Student: The target is Peptidase M15A from Synergistota, or possibly one domain of it: MPINDIRLSPHFKLKEFQCRCCGTVKIHPMLLEALERLRELWGNPIVITSGYRCANHNREVGGAKESRHMKGFAVDVVCIASEQARVSKLAREAGFDQAIPYGVRNFIHLGVWPKD

The starting minibinder is: NKKEEERKRLEEAIRRMRKIIATLFESLQKLKQMLKETEGSPPFKNIFRIFIQVLGIYIENIKFLQRLLRRAQ

Here is the predicted structure of the unmutated complex.
Amino acid sequence: MPINDIRLSPHFKLKEFQCRCCGTVKIHPMLLEALERLRELWGNPIVITSGYRCANHNREVGGAKESRHMKGFAVDVVCIASEQARVSKLAREAGFDQAIPYGVRNFIHLGVWPKD
Amino acid sequence: NKKEEERKRLEEAIRRMRKIIATLFESLQKLKQMLKETEGSPPFKNIFRIFIQVLGIYIENIKFLQRLLRRAQ
Repeated sequence: MPINDIRLSPHFKLKEFQCRCCGTVKIHPMLLEALERLRELWGNPIVITSGYRCANHNREVGGAKESRHMKGFAVDVVCIASEQARVSKLAREAGFDQAIPYGVRNFIHLGVWPKD
Repeated sequence: NKKEEERKRLEEAIRRMRKIIATLFESLQKLKQMLKETEGSPPFKNIFRIFIQVLGIYIENIKFLQRLLRRAQ
């Protein structure tokens, strides 16, 4: 959606988190801060392939019923298999409690769990 | 030492959150103008709400971290 072409933080725009089917966005500030920290630690641009998922889109892609993507707590980011171990370690340092690499599919699922 | 490392981590978190806050303020000015031009259409109101909520949480987090830094000095 064109209205999502607006900057949230130094390295991320709102549209990078929008649902691919409807353009709606949810994003928790803990996710955004962790992404900015990961960007600083890794030093490479982060390419988000999946951010927020509405209920319909989550069902279409086979996502879990309680998916963190549906809460604005998770992103899938591009990462080649050879870098996934290193990036997963950096992600946990950045504040992600969930870092699930998908080797042959060349992405990592990154999640946070806000307590408040 | 361990105390110096923790102090540095708190300072970096504050610095990072301040940069995010500055970006949000710049974008909020743009959103306020868009709300006026669209007479408050629902999509812009929703984005405005997201930005205000995110901004508020970062401001409170910075206040908390600044208190921790003052007590550690």

Where do they meet?

Tutor: Every structure and binding effect here is predicted by a model; none is an experimental finding. The binder's first helix runs from the target's helical E33, E36, R37 and E40 to its loop around I6, R7, L8 and S9. The second helix lies against the target's I3, L14 and P29.

Student: What does Q66R do as a first step?

Tutor: Predicted affinity increases. Neither glutamine nor arginine at this second-helix position keeps a steady hold on the target, so contacts don't explain the gain. The Q66R design becomes the reference, the best so far, on which further mutations are made.

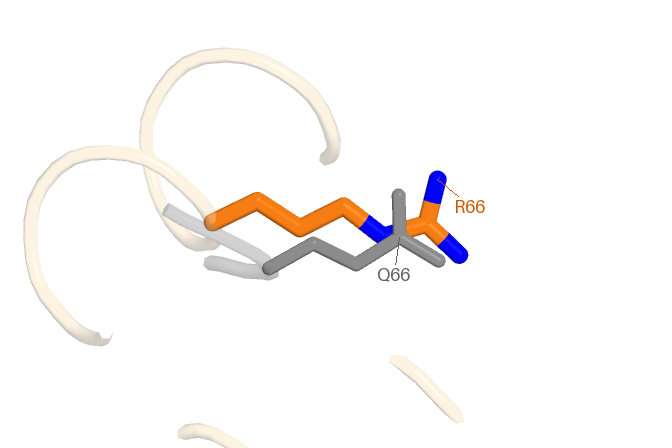
Q66R, with no target residue near enough to draw; close-ups show the old side chain in gray, the new in orange and target residues in blue. The close-ups each come from a single predicted structure, whose polar contacts are dashed; the text goes by what most predictions agree on, which may be fewer bonds.

Student: What about R16N+L31I, both on the first helix?

Tutor: Predicted binding is greatly reduced, and the model cannot place the binder reliably. In the reference, R16 forms salt bridges with the target's E33 and E40, while L31 rests on the target's I6. Short, neutral asparagine cannot make those bridges, which may matter, but the two mutations aren't separated.

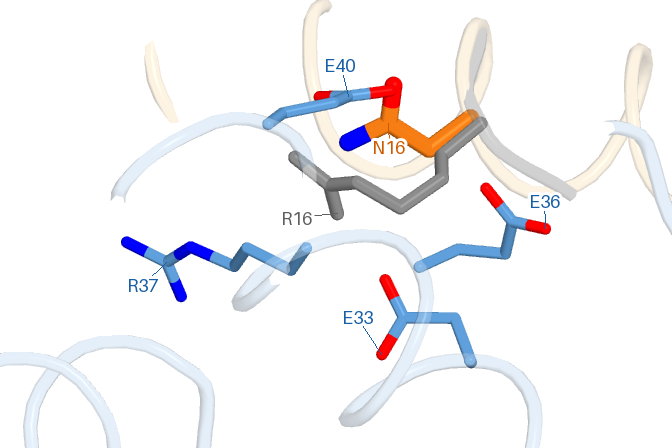
R16N, laid onto the earlier pose, with the target's E33, E36, R37 and E40.

Student: And F51Q, on the second helix?

Tutor: It is computed to be strongly unfavorable, leaving no trustworthy pose. F51 sits against the target's I6, L8 and L14, and this hydrophobic patch probably offers polar glutamine little in return for burial.

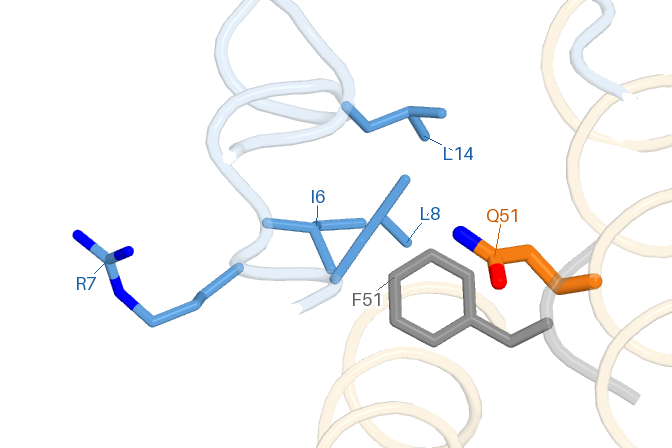
F51Q with the target's I6, R7, L8 and L14.

Student: How does T23E fare?

Tutor: Predicted affinity is far lower, and the binder's placement becomes uncertain. T23, on the first helix, lies against the target's R7, L8 and S9. Glutamate might seem a partner for that arginine, but a longer, charged side chain may not fit so near the loop.

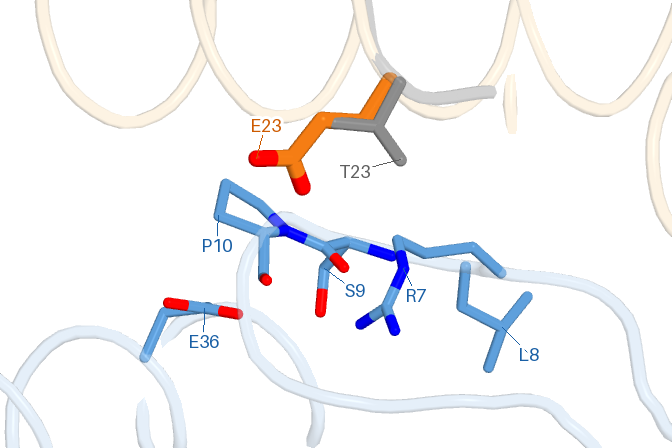
T23E, laid onto the earlier pose, with the target's R7, L8, S9, P10 and E36.

Student: What happens with F51M?

Tutor: Predicted affinity decreases sharply. Methionine still touches the target's I6 and L8 but loses L14, and a new contact between binder M34 and target M1 doesn't compensate. Taken with F51Q, this suggests that the patch needs the ring's breadth as well as its hydrophobicity in this pose.

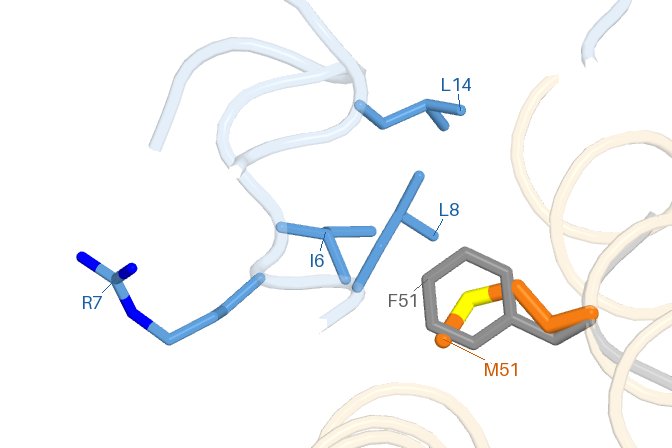
F51M with the target's I6, R7, L8 and L14.

Student: And I20F, in the middle of the first helix?

Tutor: That is computed to be highly unfavorable, and no dependable complex emerges. I20 nestles among the target's S9, E33 and E36, where a rigid ring is plausibly too bulky.

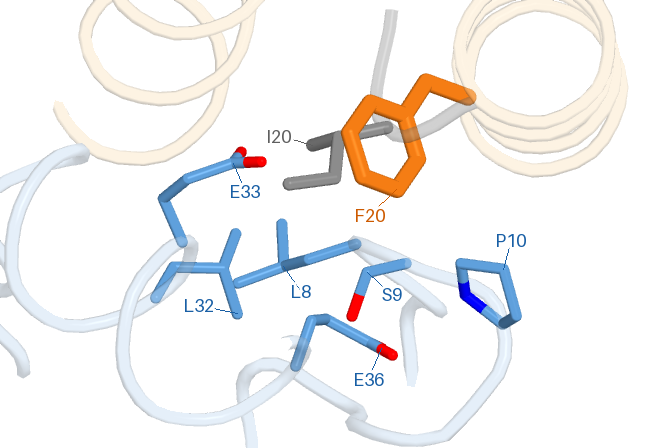
I20F with the target's L8, S9, P10, L32, E33 and E36.

Student: What does T23I+Y58R give?

Tutor: Much lower predicted affinity. Isoleucine keeps the target's R7 but exchanges L8 and S9 for P10. Y58, on the second helix, hydrogen-bonds to the backbone of the target's P29 and E33 and packs against both, whereas arginine only grazes E33. The binder shifts, its K30 gaining a salt bridge to target D5 while its R15 and R16 lose theirs to target E40 and E33, respectively. Either mutation could be responsible.

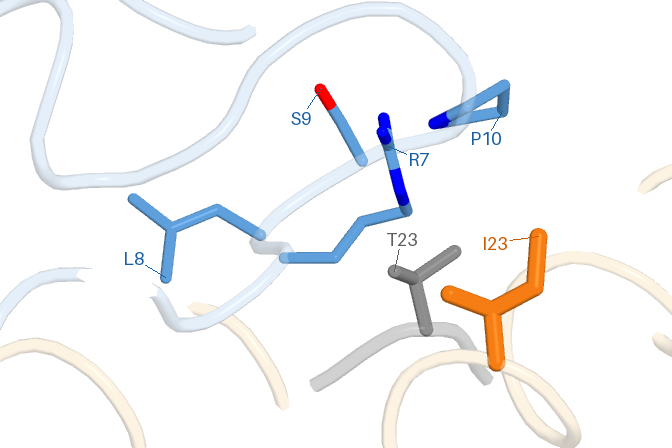
T23I with the target's R7, L8, S9 and P10.

Student: How about K19M?

Tutor: Predicted binding is essentially unchanged. Both side chains just brush the target's P10 from the first helix, so the charge seems to matter little. The reference keeps K19.

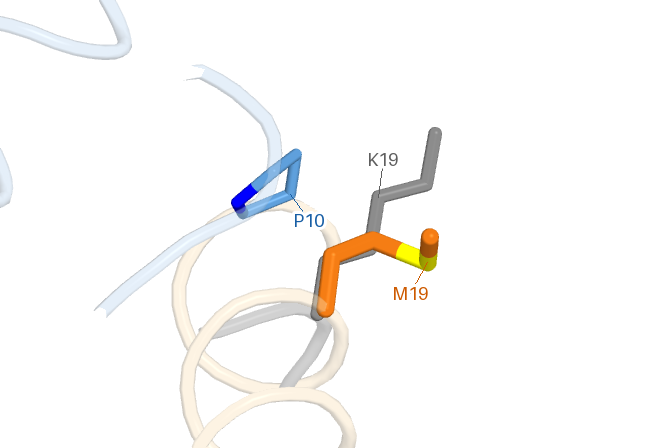
K19M beside the target's P10.

Student: Next is A13L+S27Y, again on the first helix.

Tutor: Predicted binding is severely reduced, with no convincing docking. A13 lightly touches the target's E33, while S27 contacts the target's I6 and hydrogen-bonds to the backbone of its R7. Both replacements are much larger, so crowding at either site is possible.

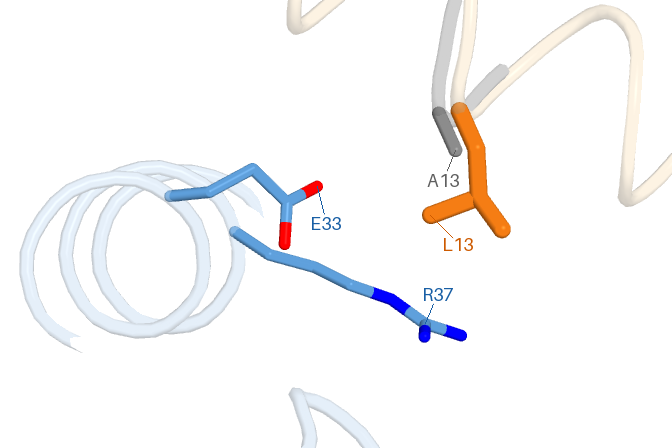
A13L, laid onto the earlier pose, with the target's E33 and R37.

Student: And A13S?

Tutor: Predicted affinity is higher. Serine, like alanine, only skims the target's E33, though binder M34 now meets target M1 and binder F51 meets target R7. A small hydroxyl may suit an acidic neighbor, but no hydrogen bond appears to support that here. A13S joins Q66R in the reference.

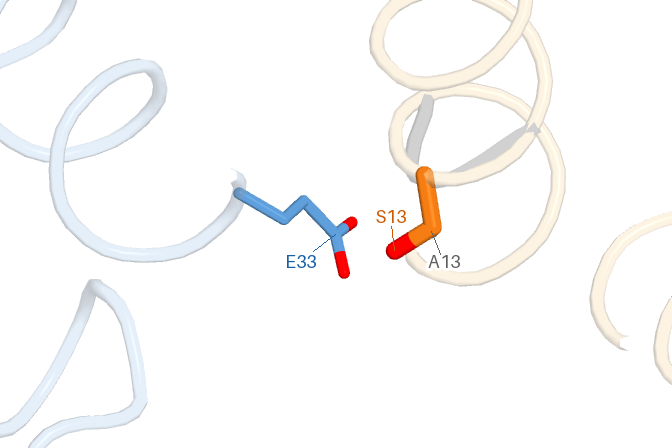
A13S beside the target's E33.

Student: What about I50T+G56D, on the second helix?

Tutor: The pair is computed to be favorable. I50 is only marginally in contact with the target's V25, whereas T50 packs against the target's I3. Position 56 has no lasting target contact with either residue; replacing glycine might steady the helix.

The binder also resettles. Its S13 now hydrogen-bonds to target E33, its R9 lies against target R37 and its I20 reaches target L32, while its T23 leaves target L8 and its S27 leaves target I6. Neither mutation can be credited alone, and both enter the reference.

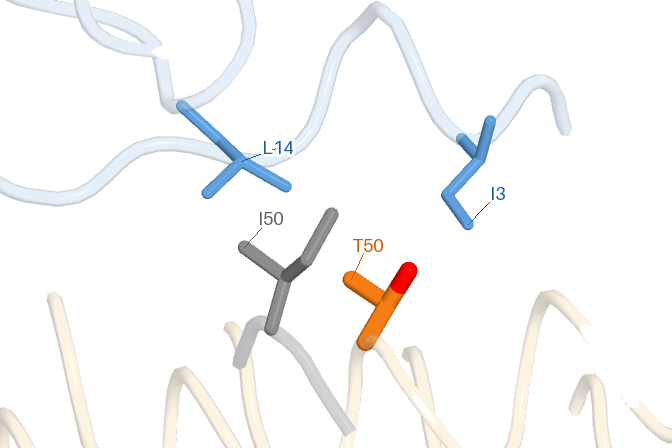
I50T, with the old binder laid onto the new pose, beside the target's I3 and L14.

Student: What does the reversal S13A do now?

Tutor: Predicted affinity decreases steeply. Alanine cannot make serine's hydrogen bond to the target's E33. The pose moves, binder R9 leaves target R37, and binder R49 loses its hydrogen bonds to the target's T24 and C22 backbone. The hydroxyl therefore seems to help hold this arrangement, and S13 stays.

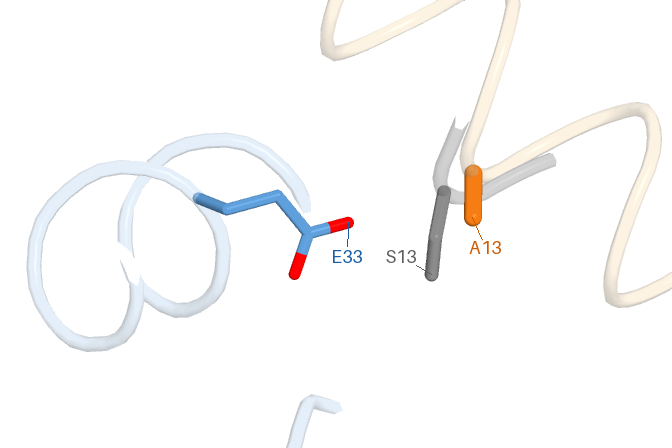
S13A beside the target's E33.

Student: And S27Q?

Tutor: Predicted binding is greatly reduced, and the model settles on no reliable arrangement. S27 hydrogen-bonds to the backbone of the target's R7. Glutamine can form hydrogen bonds too, but is probably too long for this gap, a reading that also fits the earlier tyrosine variant.

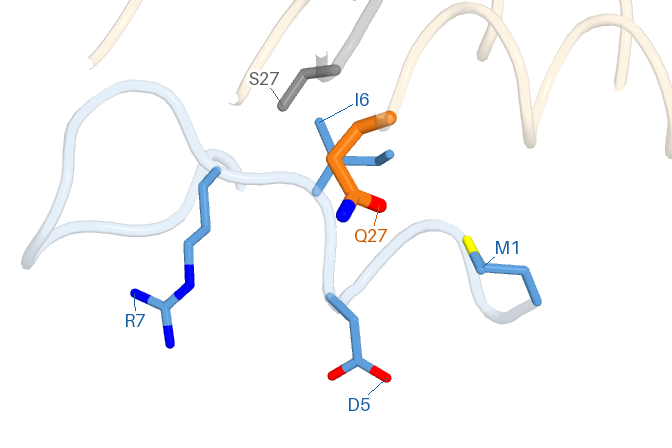
S27Q, laid onto the earlier pose, with the target's M1, D5, I6 and R7.

Student: How does L31Q+E60K turn out?

Tutor: Predicted affinity is much lower. L31 covers the target's I3 and I6; glutamine keeps I3 and hydrogen-bonds to its backbone, but gives up I6. On the second helix, E60 rests on the target's P29, while lysine makes only a glancing contact with the target's D116. The binder shifts, and its R16 stops packing against target E33. The new hydrogen bond apparently cannot offset these losses, though blame can't be divided between the mutations.

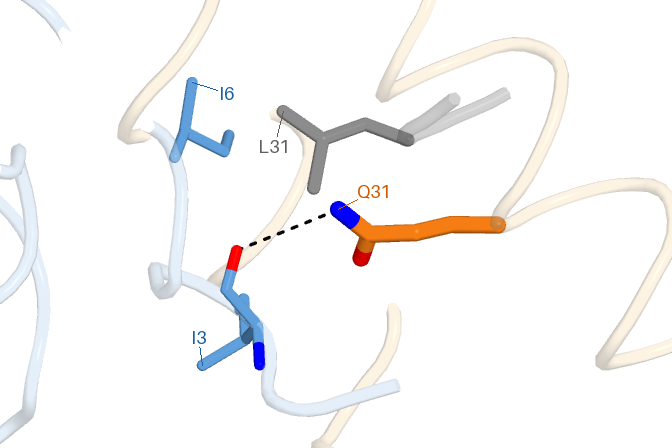
L31Q, with the old binder laid onto the new pose, beside the target's I3 and I6.

Student: What about I57F?

Tutor: It is computed to be very unfavorable. I57, on the second helix, fits against the target's L8, V25 and I27. Phenylalanine instead lies along the target's K26, I27, H28 and P29, and the displaced binder loses the hydrogen bond from its S13 to target E33. The ring likely cannot fit where the compact isoleucine does.

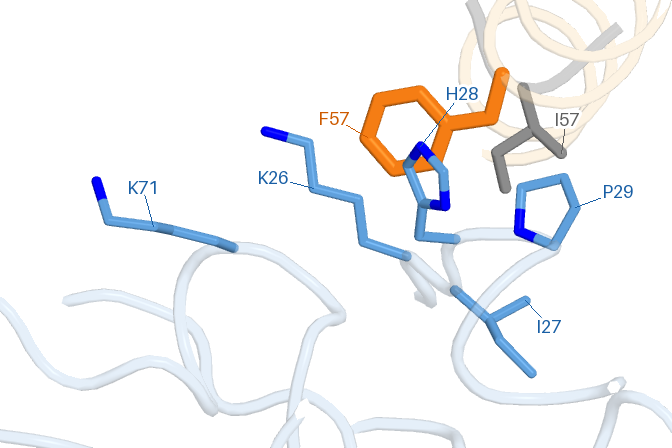
I57F, with the old binder laid onto the new pose, beside the target's K26, I27, H28, P29 and K71.

Student: And R16H+K19R?

Tutor: Predicted affinity decreases markedly. Histidine still touches the target's E36 and R37, but arginine's salt bridges to the target's E33 and E40 are gone. R19 makes its own bridge to that E40, where K19 merely brushes the target's P10. The substitute bridge seems insufficient, although neither mutation is tested alone.

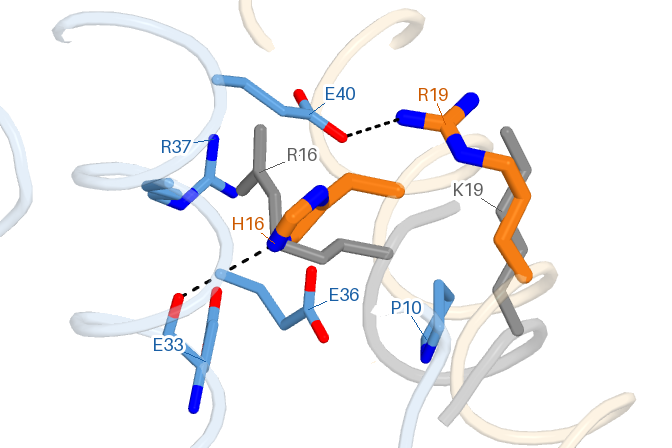
R16H+K19R with the target's P10, E33, E36, R37 and E40.

Student: What does R9I do, early in the first helix?

Tutor: Predicted binding is substantially reduced. R9 packs against the target's R37 despite their like charges, while isoleucine finds no stable partner. The pose shifts, parting binder S13 from target E33, binder I20 from target L32 and binder L31 from target I3. Arginine's reach and packing may be worth more than the repulsion costs.

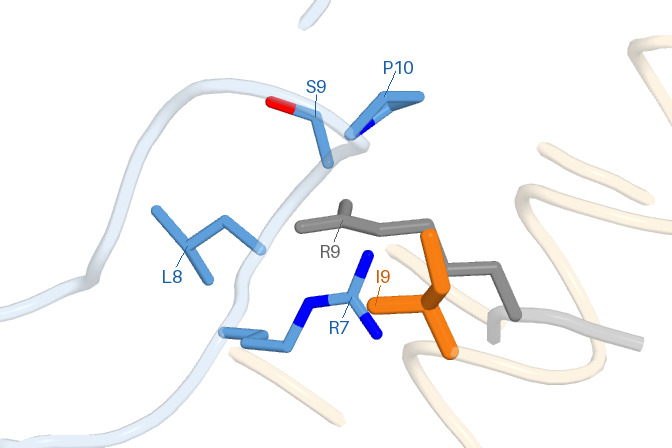
R9I, with the old binder laid onto the new pose, beside the target's R7, L8, S9 and P10.

Student: Which design is best overall?

Tutor: The one carrying A13S+I50T+G56D+Q66R. Its predicted affinity is far higher than the starting design's, and its interface is modelled with confidence: NKKEEERKRLEESIRRMRKIIATLFESLQKLKQMLKETEGSPPFKNIFRTFIQVLDIYIENIKFLRRLLRRAQ

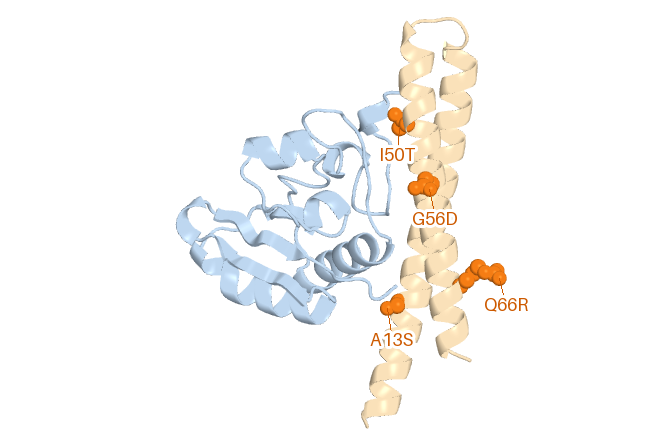
The final complex, with the target in pale blue, the binder in pale orange and side chains that differ from the start as orange spheres.

Student: So what does this target want from a binder?

Tutor: Facing the target's E33, R37 and E40, the predictions favor a small hydroxyl at binder position 13 and arginine at 9 and, judging from paired mutations, at 16. Along the target's R7 to S9 loop, they favor compact side chains: I20, T23 and a backbone-bonding S27. Binder L31 and M34 cover the target's I3 and I6, with T50 also on that I3.

On the second helix, they favor branched, aliphatic I57 against the target's L8, V25 and I27. Binder R49 and Q53 add hydrogen bonds to the target's C22 to V25 loop, and binder E60, N61 and F64 gather around target P29, though none of these five is varied alone. Phenylalanine is preferred at 51 in the earlier pose, but is not among the final contacts.

The predictions argue against aromatic rings at 20 and 57, longer side chains at 23 and 27, and trading established contacts for an isolated new salt bridge or hydrogen bond.